The starting design is a 91-residue minibinder that lies against a helical face of its target, an antitoxin SocA-like Panacea domain-containing protein from Conexibacter.

Target sequence: MTLFKKREPDLGDLAAYVVESARGRSVTVNHGRLVLLLYLVDVERVRSRREPVTGVAWELGRRGPTAQGLDRTLRAHIAREKESTQWGRGTARESFRDGSRGDDWIVGTKLLVDGVVRTYAGLDLDELRAYVETQTGPMAEAVEGELLRLALARDDRRRPPGRS

Starting binder sequence: MTEEEVKKIFEQIDLVFELLKQGKIVNEEELEKQLKKLAEKGLDDGLLDTILFAFRQNPAKSNPKGFSNYFKASDLEKEYLKLLKEEKKKK

Computed backbone of the complex, before any changes:
Amino acid sequence: MTLFKKREPDLGDLAAYVVESARGRSVTVNHGRLVLLLYLVDVERVRSRREPVTGVAWELGRRGPTAQGLDRTLRAHIAREKESTQWGRGTARESFRDGSRGDDWIVGTKLLVDGVVRTYAGLDLDELRAYVETQTGPMAEAVEGELLRLALARDDRRRPPGRS
Amino acid sequence: MTEEEVKKIFEQIDLVFELLKQGKIVNEEELEKQLKKLAEKGLDDGLLDTILFAFRQNPAKSNPKGFSNYFKASDLEKEYLKLLKEEKKKK
């Protein structure tokens, strides 16, 4: 067992920070948007020639990128947010279970998430899906039954424009 | 990074942004090359990621001289220091 190399962000912590960042911009993030934003965090990391951060084994799904167990994990965070809303305005900070208290986040990862949220979280969900499907290499070259090839995002700068 | 180190690296980022304003950097590949030189001097990888991301997301890649009008190094410095202070308060 390697004691110190497991200070990576937990997926739940990342998801919670995405929701927190969006809330800071007065954007409510539903399940569909959350999945796409997490995928885009990985894509933007790879676009900068770095490794993905979420640890998700992305695959082609009916509604875009997905993974085994992902819906279950993210629903837990969404459910807590709805329970908080039950208390009147029920603040989104209660939907950030341990994510904002996770202390292994590096400043740079949070900064990137803030940038991804600023850029993409306000888009219409259909527009966001279209962008993901046509402008990101892993989805644009997706093959049913195979994991998405995240490394293809490295070439997004040279990809012919799709419909934007 | 200490706050003093952050200030020094952002002075270097400003110099890179001046190259954009002067038309000496005209695409993402050239910008990446300059930012990688700063990585050797201590530029945080997340800052590199964020600057390249911002460059990809706005029309500055078709008009790179205007990039600094849409993405201010001073705003990035403020946000970076805010996050750094928040991380230092956590245990």

The binder's third helix runs past the target's Arg50, Glu44 and Gly115, its fifth covers Val107 and Leu111, and its second offers glutamates to Arg157. Plausible as they may look, all structures and binding effects here are computed, not measured. Each round makes one swap in the current lead, the best design so far.

Problem: The binder's Arg56 forms a salt bridge with the target's Glu44, hydrogen-bonds to that residue's backbone and to Ser48, and rests against Arg47. If arginine 56 is changed to lysine, would you expect a stronger or weaker binder?

Solution: Far weaker, by prediction, and the variant cannot be placed reliably on the target. Lysine keeps the charge, but probably cannot replace the several hydrogen bonds that arginine's flat guanidinium group makes at once.

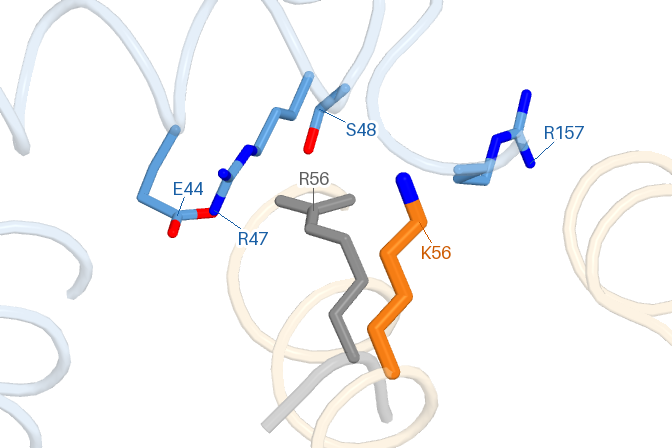
Arginine 56 to lysine, overlaid on the earlier pose, with the old side chain gray, the new one orange and the target's Glu44, Arg47, Ser48 and Arg157 blue. Throughout, dashed lines are the polar contacts of just the one model drawn; the description keeps to bonds found in a majority of the models.

Problem: In the binder's fifth helix, Glu87 touches the target's Val107 and pairs with Lys110. Would glutamate 87 to proline count as an affinity-maturing swap?

Solution: No, it erodes predicted affinity. Pro87 makes no lasting contact with the target. Proline also lacks the backbone hydrogen a helix needs, so it may disturb the helix's end.

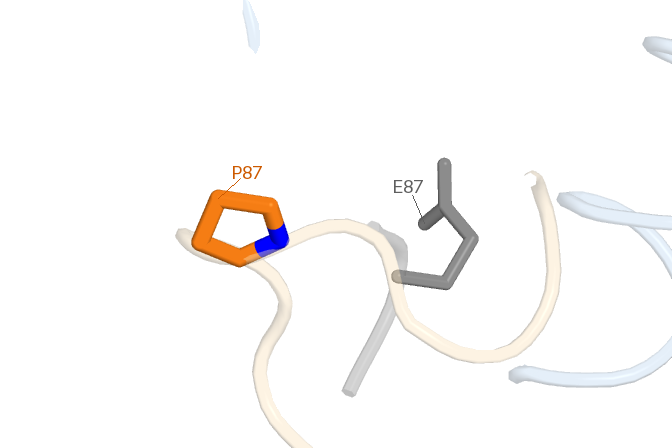
Glutamate 87 to proline, with the old binder overlaid on the new pose and no target residue near enough to draw.

Problem: The binder's Pro59 sits in a loop, without consistent target contact. Would proline 59 to asparagine be a gain or a loss for binding?

Solution: A large predicted gain, and this becomes the current lead. Asn59 makes no consistent contact either, but the pose shifts. The binder's Thr50 now hydrogen-bonds to the backbone of the target's Gly108 and Leu112, while its Phe53 leaves Thr119 and Tyr120. A more flexible loop may let the third helix settle differently.

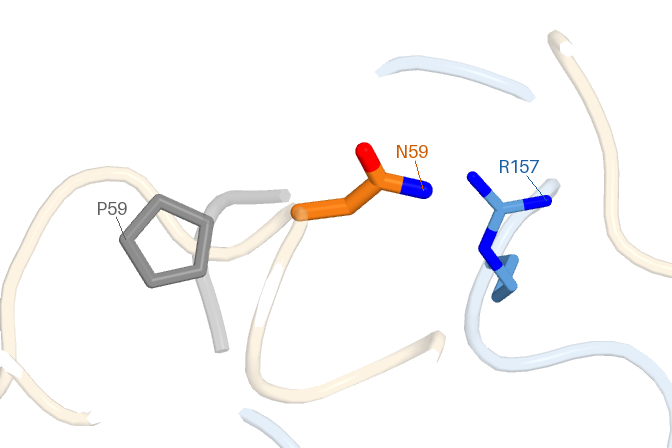
Proline 59 to asparagine near the target's Arg157, with the old binder overlaid on the new pose.

Problem: The binder's Asp49, in the third helix, forms salt bridges with the target's Arg45 and Arg50. Aspartate 49 to tyrosine: keep or toss?

Solution: Toss; predicted binding worsens sharply. Tyr49 lies against the target's Ser48 and Leu112, but both salt bridges vanish, as do the bonds from the binder's Arg56 to the target backbone. A bulky neutral ring seems a poor partner for paired arginines.

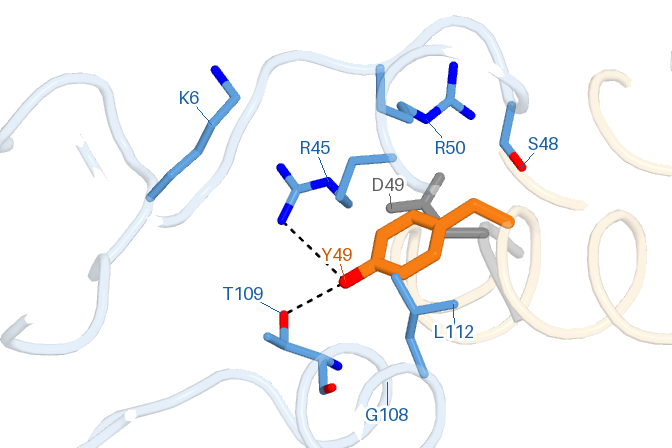
Aspartate 49 to tyrosine, with target residues including Arg45, Ser48, Arg50 and Leu112.

Problem: One turn along, the binder's Phe53 nestles among the target's Glu44, Leu112, Gly115 and Val116. How would phenylalanine 53 to leucine affect the bound state?

Solution: The modelled bound state is greatly stabilised, and the swap joins Asn59 in the current lead. Leu53 keeps all those neighbours except Leu112. The pose shifts again: the binder's Leu47 meets the target's Leu111 and its Glu29 reaches Arg157, while its Thr50 gives up the bonds to the target backbone. The hollow over Gly115 probably suits a compact side chain better than a ring.

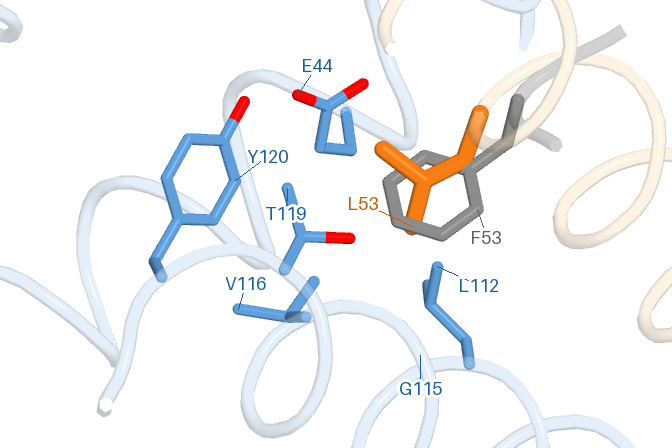
Phenylalanine 53 to leucine among the target's Glu44, Leu112, Gly115, Val116, Thr119 and Tyr120.

Problem: Near the start of the third helix, the binder's Asp45 leans on the target's Arg50 and forms a salt bridge with it. Would aspartate 45 to proline hurt the binder's grip?

Solution: No, binding is expected to hold steady, and the lead stays as it is. Pro45 still touches Arg50. Proline is often tolerated in a helix's first turn, and the binder's Asp49 presumably continues to satisfy that arginine.

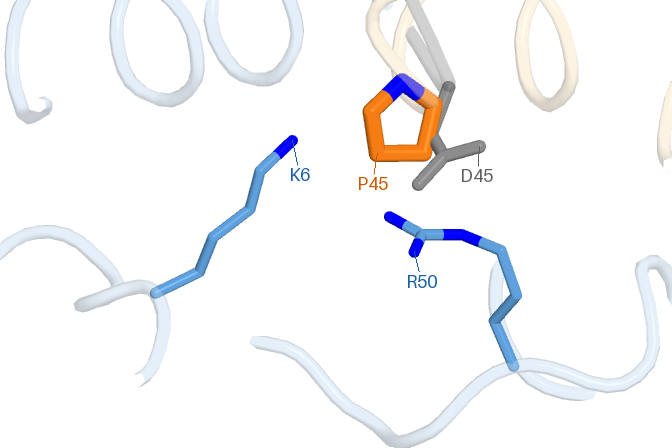
Aspartate 45 to proline beside the target's Lys6 and Arg50.

Problem: The binder's Lys72 lies in a loop and has no regular partner on the target. Would lysine 72 to phenylalanine give a stronger or weaker binder?

Solution: Weaker, in the prediction. Phe72 finds no partner either. Elsewhere the binder's Glu29 loses the target's Arg157 and its Tyr70 picks up Arg118, but the contacts offer no clear explanation.

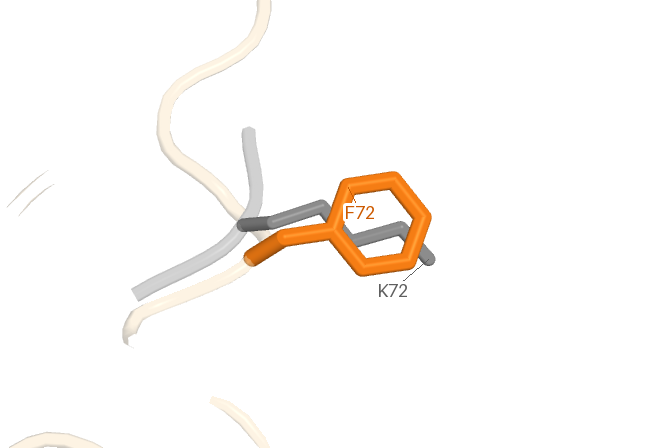
Lysine 72 to phenylalanine, with no target residue near enough to draw.

Problem: The binder's Asp44, in the loop before the third helix, only grazes the target's Asp104 and Gly108. Would aspartate 44 to arginine mature affinity?

Solution: No, predicted affinity falls steeply. Arg44 gains no stable contact, and the binder loses the bond from Arg56 to the target's Glu44 backbone and the salt bridge from Glu79 to Arg118. The aspartate may help shape the entry to the helix, and a positive charge may be unwelcome near this arginine-rich face.

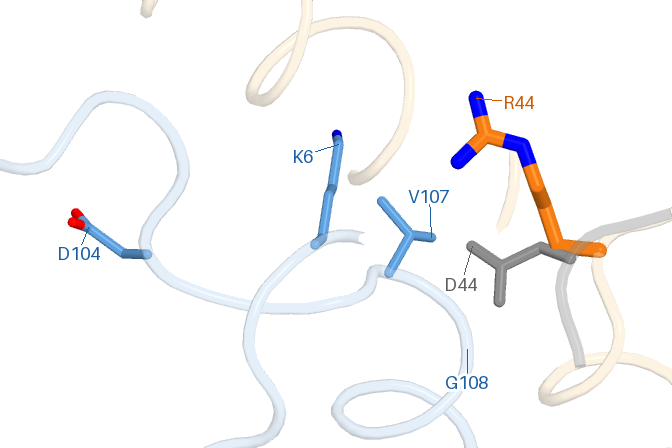
Aspartate 44 to arginine near the target's Lys6, Asp104, Val107 and Gly108.

Problem: The lead still has Asp44 brushing the target's Asp104 and Gly108. Is aspartate 44 to alanine a gain or a loss?

Solution: A predicted loss, though milder than with arginine. Ala44 just skims Asp104, and new hydrogen bonds to that target residue from the binder's Met1 and Tyr80 do not compensate. Since even a small neutral replacement costs something, the aspartate itself probably contributes, perhaps by organising the loop.

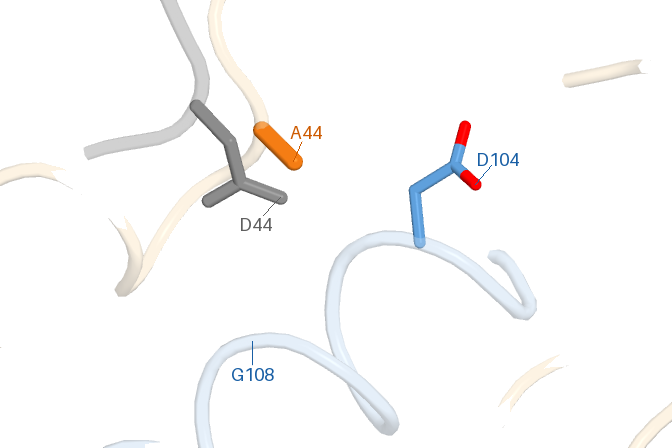
Aspartate 44 to alanine beside the target's Asp104 and Gly108.

Problem: The binder's Thr50 rests on the target's Leu111. Threonine 50 to leucine: keep or toss?

Solution: Toss; computed binding worsens. Leu50 still meets Leu111, but the binder's Leu76 loses contact with that residue as Tyr80 gains it. The larger side chain may crowd a patch that the third and fifth helices share.

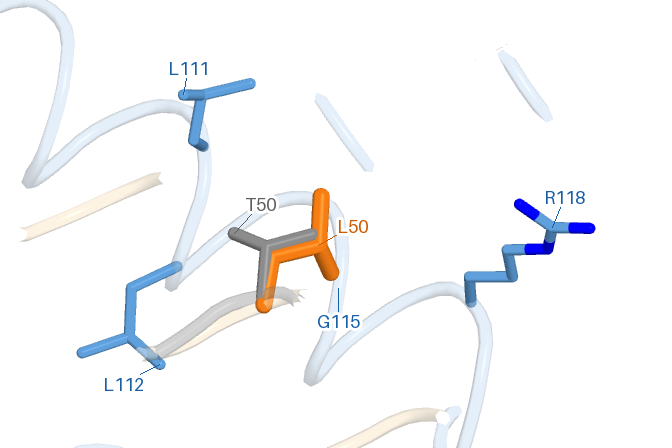
Threonine 50 to leucine near the target's Leu111, Leu112, Gly115 and Arg118.

Problem: In the current lead, the binder's Glu79 forms a salt bridge with the target's Arg118. What would glutamate 79 to tyrosine do to the bound state?

Solution: It is strongly destabilised in the model. Tyr79 touches the target's Leu111 and hydrogen-bonds to Asp114, but the salt bridge goes, along with the bond from the binder's Arg56 to the Glu44 backbone. The ring probably costs both a useful charge pair and a good fit elsewhere.

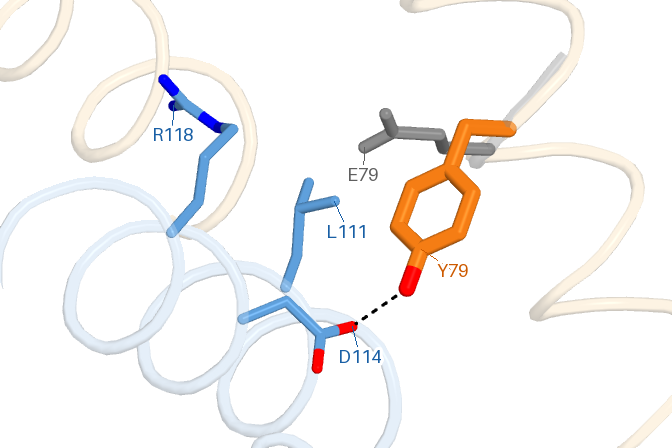
Glutamate 79 to tyrosine with the target's Leu111, Asp114 and Arg118.

Problem: Lys91, at the binder's C-terminus, makes only glancing contact with the target's Asp103. Would lysine 91 to glutamine hurt the grip?

Solution: No, predicted binding is about the same, so the lead is unchanged. Gln91 has no persistent contact, and a loose chain end likely contributes little either way.

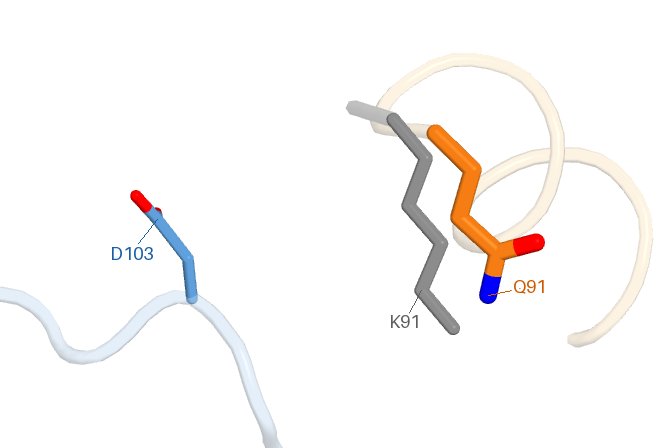
Lysine 91 to glutamine near the target's Asp103.

Problem: The binder's Glu87 still touches the target's Val107 and pairs with Lys110. Would glutamate 87 to asparagine give a stronger or weaker binder?

Solution: Neither; the prediction is comparable to before, and the lead keeps glutamate. Asn87 stays on Val107 without the salt bridge. That bridge therefore looks dispensable, and proline's earlier cost more likely came from distorting the helix or losing Val107.

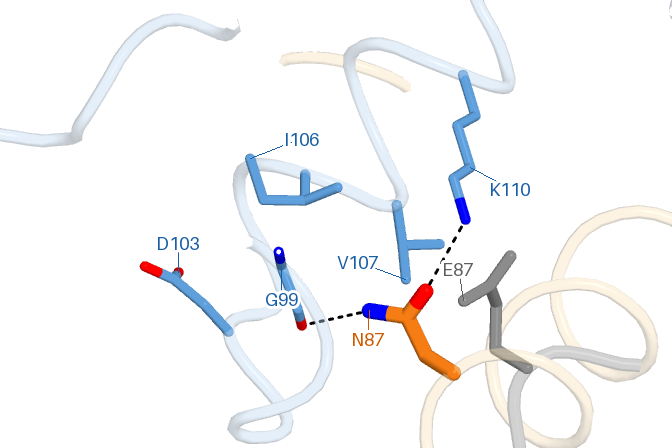
Glutamate 87 to asparagine, with target residues including Asp103, Val107 and Lys110.

Problem: The binder's Gly46, in the third helix, lightly touches the target's Gly108 and Leu111. Would glycine 46 to glutamine be affinity-maturing?

Solution: No, it severely erodes predicted affinity. Gln46 reaches the target's Trp105, Gly108 and Thr109, hydrogen-bonding to the last. However, the binder's Leu47 comes off Leu111, its Glu79 off Arg118 and its Glu29 off Arg157. Having no side chain, glycine probably permits a close approach that glutamine obstructs.

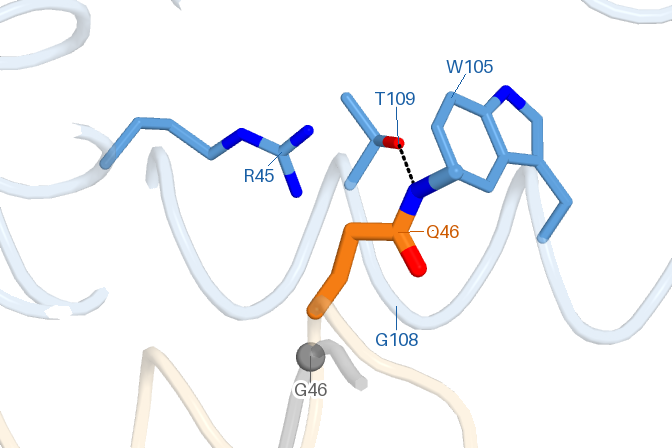
Glycine 46 to glutamine among the target's Arg45, Trp105, Gly108 and Thr109.

Problem: The binder's Leu53 sits against the target's Glu44, Gly115 and Val116. Is leucine 53 to methionine a gain or a loss?

Solution: A large predicted loss. Met53 has the same neighbours, but the binder's Thr50 and Leu76 both slip off the target's Leu111. Taken with phenylalanine, this suggests the site prefers leucine's short, branched shape to anything with a longer reach.

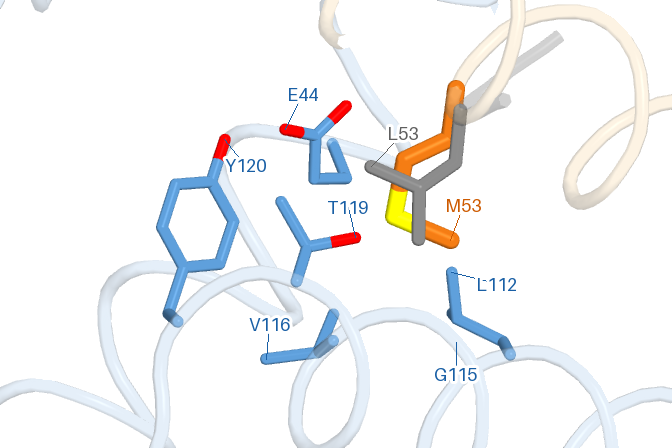
Leucine 53 to methionine among the target's Glu44, Leu112, Gly115, Val116, Thr119 and Tyr120.

Problem: The binder's Asp49 still bridges the target's Arg45 and Arg50. Aspartate 49 to glutamate: keep or toss?

Solution: Toss; binding is predicted to worsen, though less than with tyrosine. Glu49 keeps both salt bridges and also presses on the target's Ser48 and Leu112, while the binder's Arg56 loses its bond to the Glu44 backbone. Tyrosine disturbs that bond too, so length appears to matter alongside charge.

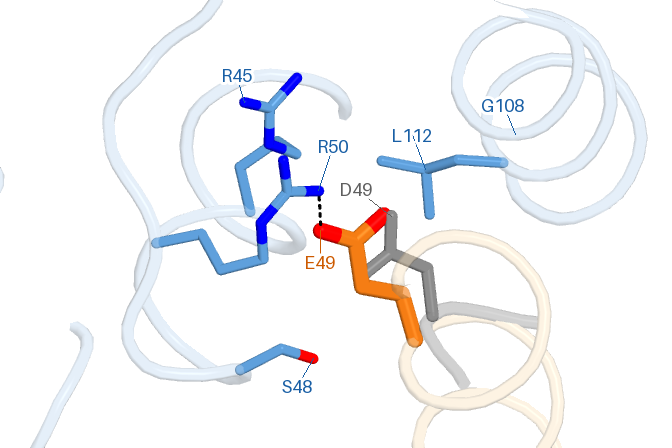
Aspartate 49 to glutamate with the target's Arg45, Ser48, Arg50, Gly108 and Leu112.

The best design overall carries two swaps, proline 59 to asparagine and phenylalanine 53 to leucine. It is predicted to bind far better than the starting design, with a confidently modelled interface.

Final binder sequence: MTEEEVKKIFEQIDLVFELLKQGKIVNEEELEKQLKKLAEKGLDDGLLDTILLAFRQNNAKSNPKGFSNYFKASDLEKEYLKLLKEEKKKK

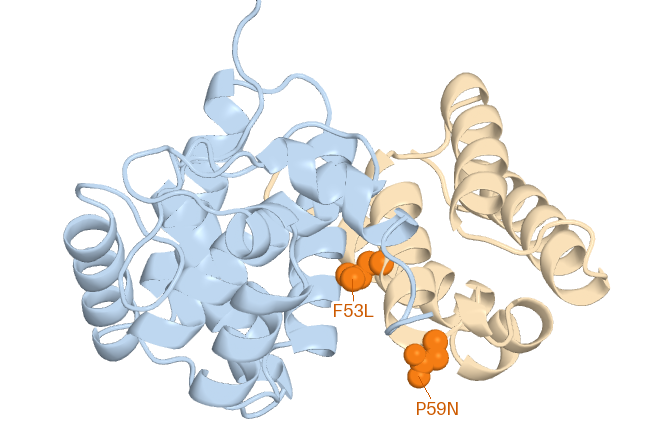
The whole final complex, with the target pale blue, the binder pale orange and the side chains that differ from the start as orange spheres.

The predictions favor a binder whose third helix fits closely against this target. They favor glycine at binder position 46, a short acid at 49 for the target's Arg45 and Arg50, threonine over leucine at 50, leucine at 53 over Gly115 and Val116, and arginine at 56 for Glu44 and Ser48. In the fifth helix they favor glutamate at 79 for Arg118, alongside hydrophobic residues covering Val107 and Leu111. In the loops, aspartate at 44, asparagine at 59 and lysine at 72 are preferred despite little direct contact.

The charges at binder positions 45, 87 and 91 appear optional. The models argue against proline at 59 or 87, lysine in place of the arginine at 56, and extra bulk in the third helix, where new local contacts repeatedly come at the expense of existing ones.